User: The target is a bacteriophage ArnR1-like winged helix-turn-helix domain-containing protein.

Target sequence: MNTIDRKFQIKLLKEMLKVYPHEYVNYPTSSTPISRELLSNLEDLVSRGFIEIRTHEGDEGRIDAIMTNITEEGRKFLATLSD

Starting antibody Fv, numbered sequentially along each chain: VH: QVQLQESGPGLVKPSETLSLTCTVSGGSISSGPAIWGWIRQPPGKGLEWIGSIVHTGNTFYNPSLKSRVTISVDTSKNQFSLKMNSMTAADTAVYYCARGQRRDEDDGKDTYYPALDYWGQGTLVTVSS VL: QSALTQPPSVSGAPGQRVAISCTGSSAYIGADNYVHWYQQLPRTAPKLLIYGNSNRPSGVPDRFSGSQSGTSASLVITGLQPEDEADYFCQSSEILRFIKVFGTGTKVTVL

Predicted structure:
Amino acid sequence: MNTIDRKFQIKLLKEMLKVYPHEYVNYPTSSTPISRELLSNLEDLVSRGFIEIRTHEGDEGRIDAIMTNITEEGRKFLATLSD
Amino acid sequence: QVQLQESGPGLVKPSETLSLTCTVSGGSISSGPAIWGWIRQPPGKGLEWIGSIVHTGNTFYNPSLKSRVTISVDTSKNQFSLKMNSMTAADTAVYYCARGQRRDEDDGKDTYYPALDYWGQGTLVTVSS
Amino acid sequence: QSALTQPPSVSGAPGQRVAISCTGSSAYIGADNYVHWYQQLPRTAPKLLIYGNSNRPSGVPDRFSGSQSGTSASLVITGLQPEDEADYFCQSSEILRFIKVFGTGTKVTVL
């Protein structure tokens, strides 16, 4: 299911806020690959301007990490939800 | 309603830098969710995605072009731009700007679809020695 | 060596059915990716024809349909009309790199 999930997005933003201003890092493993649901929601958050994203390419051109950082717009969005 | 218009020189000398600007009208570049892209098409050939940018400045590039491409955004002018260094004859193409947007809940589906729904008319850039 | 391969050309008589394939690896086409289709009439910019594998934007006739199965996607035109003569491109994204790729393109000729 590739549905955009607002509750999931809020959880992601809160996790990124915990490490702000440092990047939040997601590592794929052979047993826990980066999920389709995660990627769809990250791309939506990028398009809304709530996060910045980049990937790290390891040996053989394989993506071995996804780094995100919450933006000022993302932090403002979270602040509107506390009330 | 949203309209995109490419502008820049139609002729570039070999080894020089191409600079193109896309002006967005009928909507704001910073009112997401949207991703703004550059695509090119050599005469008689297929489409090649160059890269994309979000209004916050986050960029994504075609790996084969990444070393010589810079995409930037100026939200106060409602524009985004392409610079491509070290142009050669192989870079002669029509250059398009385009908008990628999620299809929202109108049909009851809340799924992200990064399709290119609005395109500029395109501008031919010739690299001539 | 394109990531998404399409036949270079297909043809049909008016009223007939034509199908255009778009094939790639699981990195580009599969349960994890959406395929979009664009129509490019001669000397014009591409126009979004199908998005999210099978959805038609407003104004696209229902004789155009899309589907996806395995690592292949298909655009089908039924009731082929002379104005359907154009180039058609599929497009997807490489899932882990947020990279967009276009298919090699297919010229549809109406006989």
């Amino acid at each position: 299911m590739n549905t955009i999930d607002r509750k999931f997005q809020i959880k992601l933003l809160k996790e990124m806020l915990k490490v702000y201003p440092h990047e939040y890092v997601n590592y794929p493993t052979s047993s826990t690959p980066i999920s389709r649901e995660l990627l769809s929601n990250l791309e939506d958050l990028v398009s809304r301007g709530f996060i910045e994203i980049r990937t790290h390419e390891g040996d053989e051109g394989r993506i071995d990490a996804i780094m995100t950082n919450i933006t000022e717009e993302g932090r403002k969005f979270l602040a509107t939800l506390s009330d | 309603q949203v309209q995109l218009q490419e502008s820049g020189p139609g002729l570039v000398k070999p080894s020089e830098t191409l600079s193109l600007t896309c002006t967005v009208s009928g909507g704001s570049i910073s009112s997401g969710p949207a991703i703004w892209g550059w695509i090119r098409q050599p005469p008689g050939k297929g489409l090649e995605w160059i890269g994309s940018i979000v209004h916050t400045g986050n960029t994504f590039y075609n790996p084969s072009l990444k070393s010589r491409v810079t995409i930037s955004v100026d939200t106060s002018k409602n524009q985004f731009s392409l610079k491509m260094n070290s142009m050669t004859a192989a870079d002669t193409a029509v250059y398009y700007c385009a908008r990628g947007q999620r299809r929202d809940e109108d049909d009851g589906k809340d799924t992200y679809y990064p399709a290119l729904d609005y395109w500029g008319q395109g501008t031919l850039v010739t690299v001539s020695s | 060596q394109s990531a998404l391969t399409q036949p270079p050309s297909v043809s049909g008589a008016p009223g007939q059915r034509v199908a255009i394939s778009c094939t790639g690896s699981s990195a580009y086409i599969g349960a994890d990716n959406y395929v979009h289709w664009y129509q490019q009439l001669p000397r014009t910019a591409p126009k979004l024809l199908i998005y999210g594998n099978s959805n038609r934007p407003s104004g696209v006739p229902d004789r155009f349909s899309g589907s996806q199965s395995g690592t292949s996607a298909s655009l089908v035109i039924t009731g082929l009309q002379p104005e359907d003569e154009a180039d058609y491109f599929c497009q997807s994204s490489e899932i882990l790199r947020f990279i967009k790729v276009f298919g090699t393109g297919t010229k549809v000729t109406v006989l």

Reply: All structures and outcomes here are computational predictions of the interface, not measurements.

User: What happens with leucine in place of VH Thr56, which touches target Gly49, and asparagine in place of VL Asp32, which contacts target Arg36?

Reply: Predicted affinity decreases sharply, and no reliable binding arrangement emerges. Removing a negative charge near target Arg36 may hurt, but either mutation could be responsible.

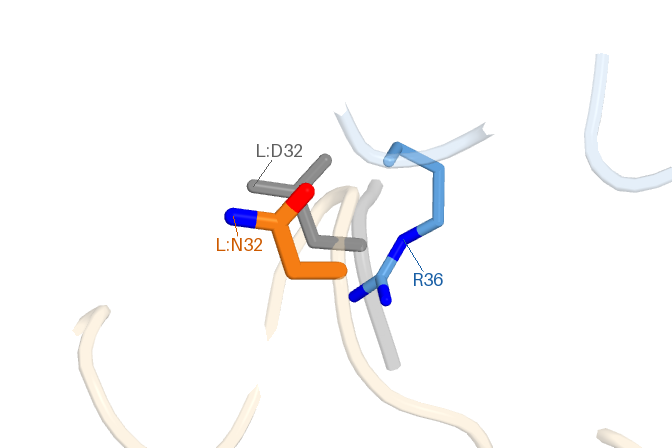
Asparagine (orange) in place of VL Asp32 (gray), overlaid on the earlier complex, with target Arg36 (blue). In every panel, a dashed line is a polar contact in that particular model; the text follows the consensus of the predictions, so the two can differ.

User: How about lysine in place of VH Gly32, which grazes target Ser47, and isoleucine in place of VH Asn58, which contacts target Glu52 and Ile53?

Reply: This candidate comes out behind in the prediction. The lysine finds no lasting partner. The isoleucine still touches target Glu52 but cannot make asparagine's hydrogen bond to the target Ile53 backbone, a plausible cost.

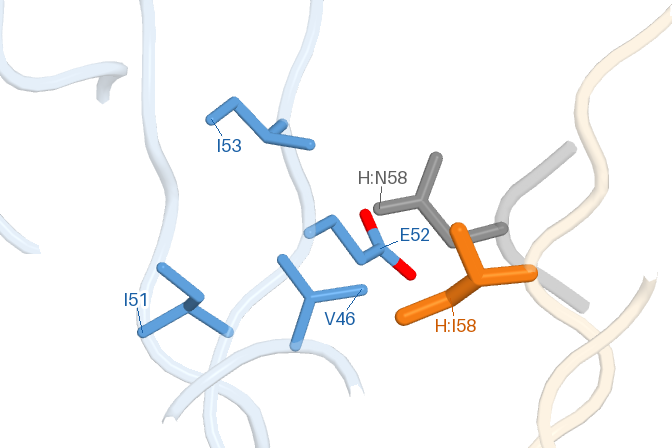
Isoleucine in place of VH Asn58, with target Glu52 and Ile53.

User: And isoleucine in place of VH Ala34, whose backbone bonds to target Ser47, with threonine in place of VL Leu96, which rests against target Leu39?

Reply: The predicted effect is negative. Both contacts survive, leaving the cause unclear, though a smaller, polar threonine may suit that hydrophobic neighbor less well.

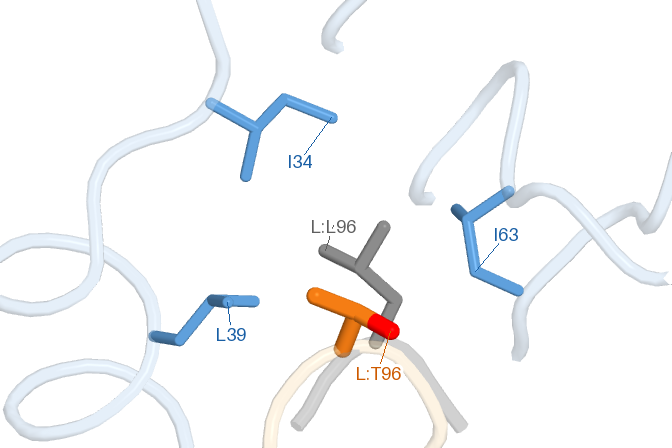
Threonine in place of VL Leu96, with target Leu39 and Ile63.

User: What about serine in place of that same VH Ala34, plus glycine in place of VH Tyr112, which lies against target Ile4 and Glu43?

Reply: Predicted affinity is about unchanged, so the start remains the running best. Serine keeps the backbone bond, while glycine gives up the ring's packing. A new salt bridge from VH Arg102 to target Glu43 may compensate.

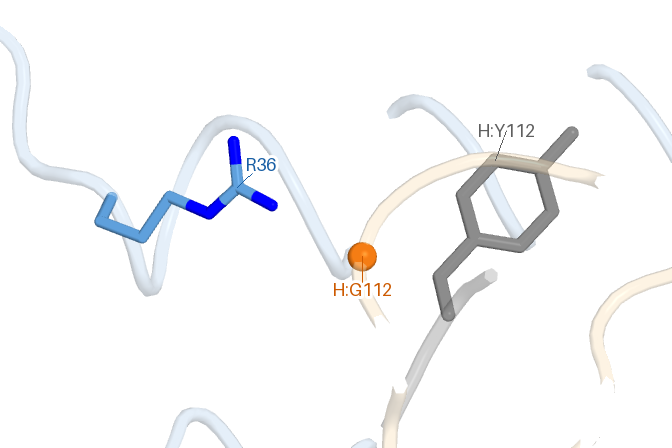
Glycine in place of VH Tyr112, with target Arg36 and the old binder overlaid on the new complex.

User: Suppose we have methionine in place of VH Pro33, which touches target Ser47 and Arg48, and serine in place of VH Asp110, backbone-bonded to target Ile4?

Reply: This is expected to be a weaker binder. Serine retains that bond, and methionine touches target Arg48 while adding a backbone bond to target Ser47, so the contacts do not explain the decline.

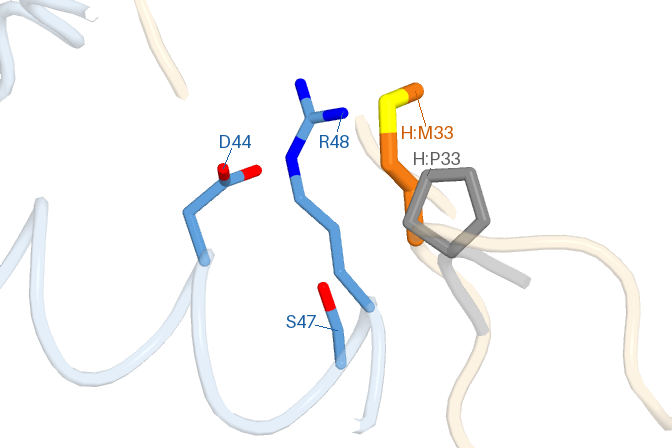
Methionine in place of VH Pro33, with target Ser47 and Arg48.

User: What of alanine in place of that VH Pro33, with isoleucine in place of VH Val54, which meets target Val46?

Reply: It is far less likely to bind, by the model, and has no dependable placement. Losing proline's rigidity might loosen CDR-H1, although the mutations are not separated.

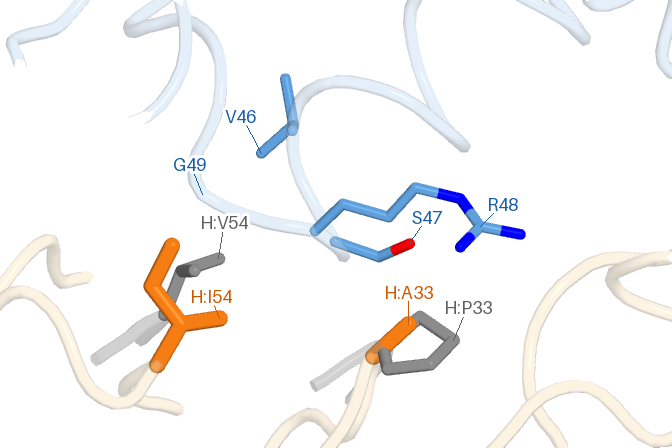
Isoleucine in place of VH Val54 and alanine in place of VH Pro33, with target Val46, Ser47 and Arg48.

User: And tryptophan in place of VH Val54, beside target Val46, with glutamine in place of VL Tyr34, which touches target Asn2?

Reply: The predicted effect is strongly negative, with no convincing complex. Tryptophan may be too bulky so close to the target helix.

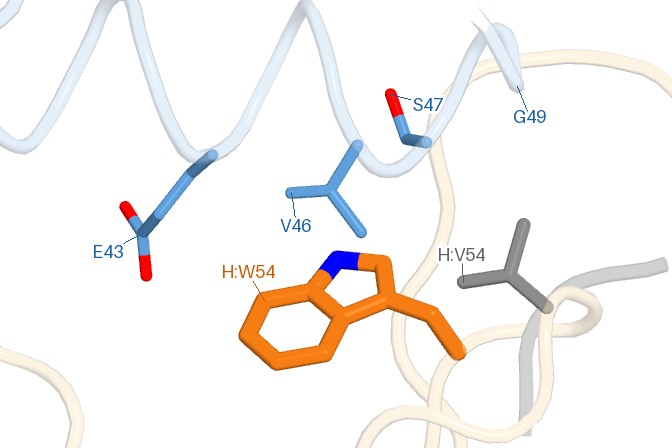
Tryptophan in place of VH Val54, with target Val46, Ser47 and Gly49.

User: In CDR-H3, what about glutamate in place of VH Asp110, backbone-bonded to target Ile4, and histidine in place of VH Thr111, which touches target Asn2?

Reply: Predicted affinity increases, and both mutations enter the running best. Glutamate keeps the backbone bond, packs against target Ile4 and forms salt bridges with target Arg6 and Arg48. Histidine hydrogen-bonds to target Thr3. Glutamate's longer reach to the arginines may outweigh repulsion from nearby target Asp44, though either mutation could supply the gain.

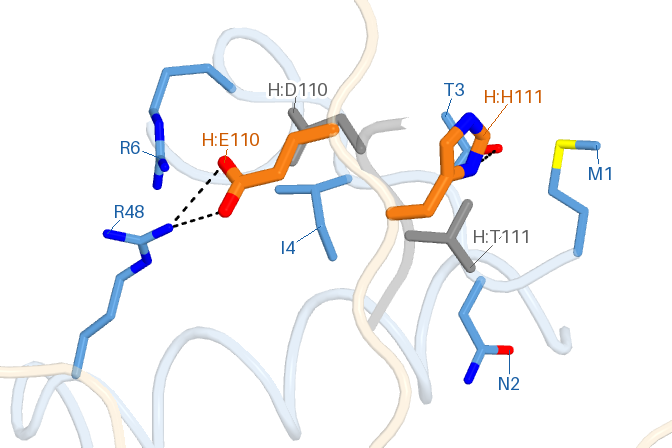
Glutamate in place of VH Asp110 and histidine in place of VH Thr111, with target Thr3, Ile4, Arg6 and Arg48.

User: How does isoleucine in place of VH Val54, beside target Val46, fare with glutamate in place of VH Arg103? That arginine salt-bridges target Asp44 and hydrogen-bonds to target Ser47.

Reply: The candidate falls far behind in the prediction, and its position on the target is uncertain. Reversing the charge probably turns attraction to target Asp44 into repulsion.

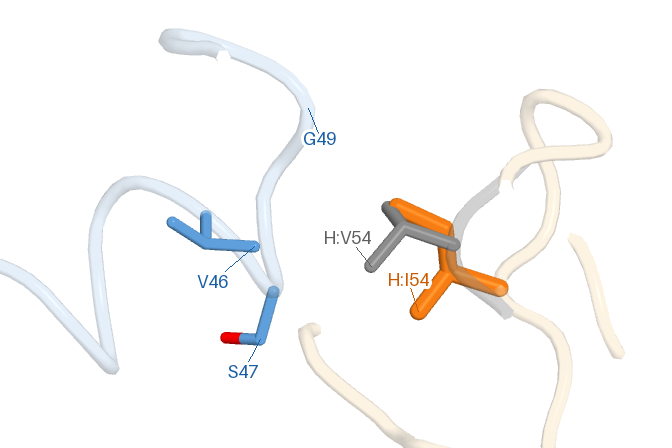
Isoleucine in place of VH Val54, with target Val46, Ser47 and Gly49.

User: What if isoleucine in place of VH Val54 instead accompanies glutamine in place of VL Tyr34, which now contacts target Met1 and Asn2?

Reply: This is expected to be a stronger binder and becomes the running best. Glutamine's amide hydrogen-bonds to target Asn2, a plausible benefit, while isoleucine only brushes target Val46, Ser47 and Gly49. Both mutations also occur in much poorer candidates, so their value seems to depend on the surrounding sequence.

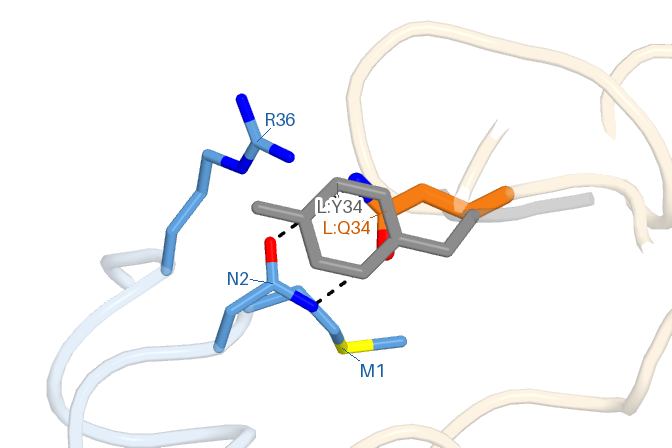
Glutamine in place of VL Tyr34, with target Met1, Asn2 and Arg36.

User: And leucine in place of VH Phe60, which rests on target Val46, with serine in place of VH Gln101, which grazes target Ser47?

Reply: Predicted affinity decreases. Serine keeps the glancing contact, but leucine loses hold of the target, suggesting that the aromatic ring's reach matters.

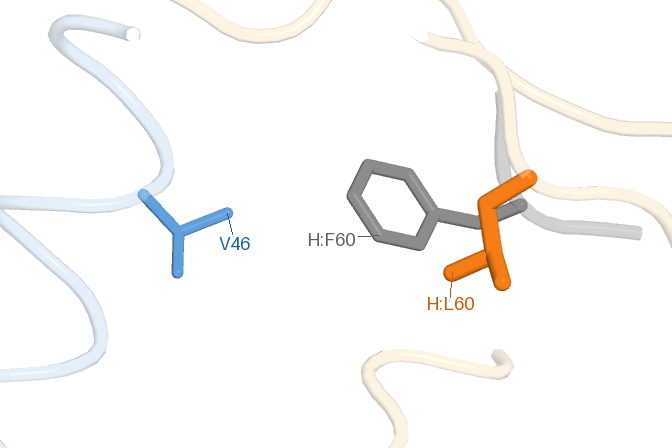
Leucine in place of VH Phe60, with target Val46.

User: What about methionine in place of VH Gln101, near target Ser47, isoleucine in place of VH Arg103, paired with target Asp44, and phenylalanine in place of VH Tyr112, which contacts target Asn2, Ile4 and Glu43?

Reply: Binding is less likely, by the model. Phenylalanine preserves tyrosine's contacts, and methionine has no stable partner. Isoleucine touches target Ile4 but forfeits arginine's salt bridge and hydrogen bond, probably the main cost.

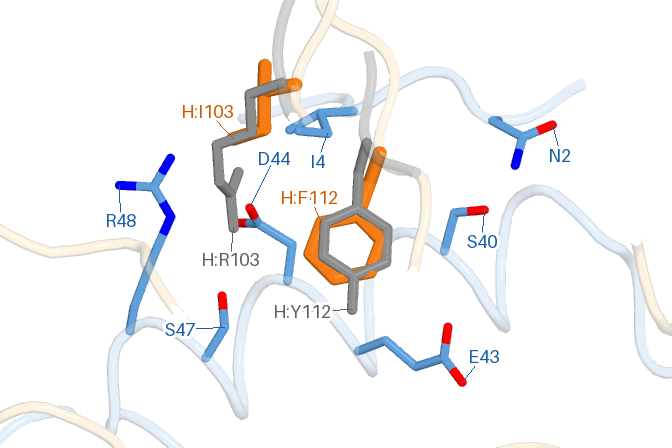
Phenylalanine in place of VH Tyr112 and isoleucine in place of VH Arg103, with target Ile4, Glu43 and Asp44.

User: How about arginine in place of that VH Tyr112, with alanine in place of VL Leu96, now nestled among target Leu39, Leu42, Ile53, Thr55 and Ile66?

Reply: Predicted affinity drops steeply, leaving no trustworthy arrangement to inspect. Alanine likely underfills the largely hydrophobic patch, and the arginine may contribute too.

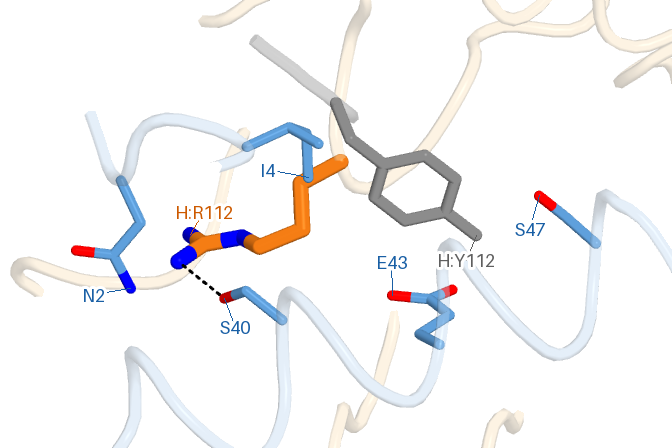
Arginine in place of VH Tyr112, with target Asn2, Ile4 and Glu43.

User: And methionine in place of VL Leu96 in that patch, with glutamate in place of VL Asp32, which now touches target Leu39?

Reply: The pair comes out behind in the prediction. Glutamate keeps its contact and bonds through its backbone to target Arg36. Methionine covers most of the patch but loses target Ile66, so branched leucine may fit better.

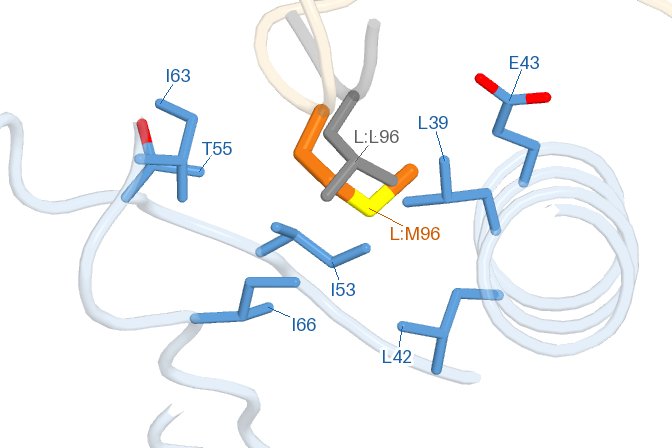
Methionine in place of VL Leu96, with target Leu39, Leu42, Ile53 and Ile66.

User: What follows from leucine in place of VH Arg103, the partner of target Asp44 and Ser47, and glutamine in place of VL Asn33, which has no regular contact?

Reply: A weaker binder is expected. Leucine only skims target Ile4 and Asp44, and glutamine grazes target Arg36. The missing salt bridge is again the likely explanation.

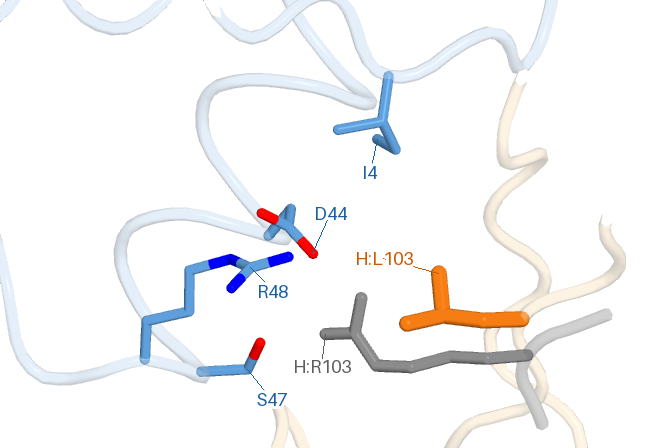
Leucine in place of VH Arg103, with target Ile4, Asp44 and Ser47.

User: What about arginine in place of VH Asn58, now hydrogen-bonded to target Glu52, threonine in place of VH His111, which contacts target Asn2 and Thr3, and lysine in place of VL Arg97, salt-bridged to target Glu57?

Reply: The predicted effect is positive, and all three join the running best. Arginine lies against target Glu52, threonine touches target Asn2, and lysine keeps the salt bridge. VL Asp32 also gains contacts with target Ser35 and Arg36. Positive charge near target Glu52 may help, but no salt bridge appears there and no mutation is isolated.

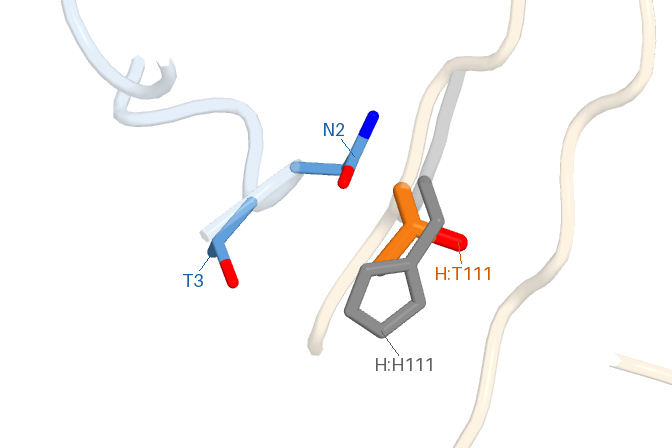
Threonine in place of VH His111, with target Asn2 and Thr3.

User: Which design is best overall, and what does this target want?

Reply: That candidate is best, far ahead of the start in the prediction: VH: QVQLQESGPGLVKPSETLSLTCTVSGGSISSGPAIWGWIRQPPGKGLEWIGSIIHTGRTFYNPSLKSRVTISVDTSKNQFSLKMNSMTAADTAVYYCARGQRRDEDDGKETYYPALDYWGQGTLVTVSS VL: QSALTQPPSVSGAPGQRVAISCTGSSAYIGADNQVHWYQQLPRTAPKLLIYGNSNRPSGVPDRFSGSQSGTSASLVITGLQPEDEADYFCQSSEILKFIKVFGTGTKVTVL

It carries VH Ile54, Arg58 and Glu110 with VL Gln34 and Lys97, and its interface is confidently modelled.

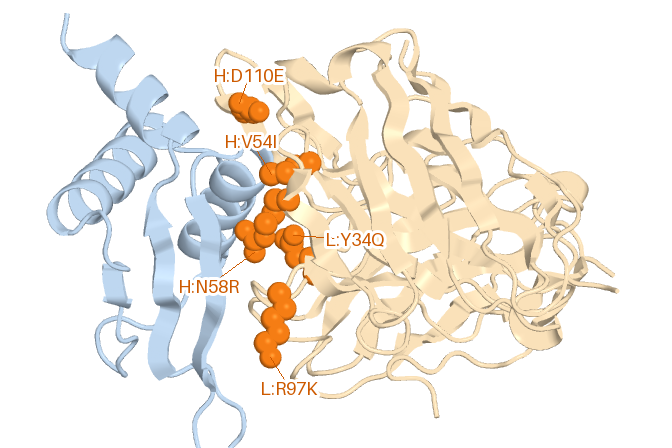
The whole final complex, with the target pale blue, the binder pale orange and side chains differing from the start as orange spheres.

The predictions favor leucine at VL 96 to fill the patch around target Leu39, Leu42 and Ile53, and phenylalanine at VH 60 to reach target Val46. Around these, they favor complementary charges: VH Arg103 for target Asp44, VH Glu110 for target Arg48, a basic VL 97 for target Glu57, and possibly VH Arg58 near target Glu52. Backbone bonds from VH 110 and 112, plus the amide of VL Gln34, hold the target's N-terminal segment.

Because the mutations come in groups, the cautions are inferences. The predictions argue against acidic or hydrophobic residues at VH 103, tryptophan at VH 54, and replacing VH Pro33, VH Phe60, VL Asp32 or VL Leu96.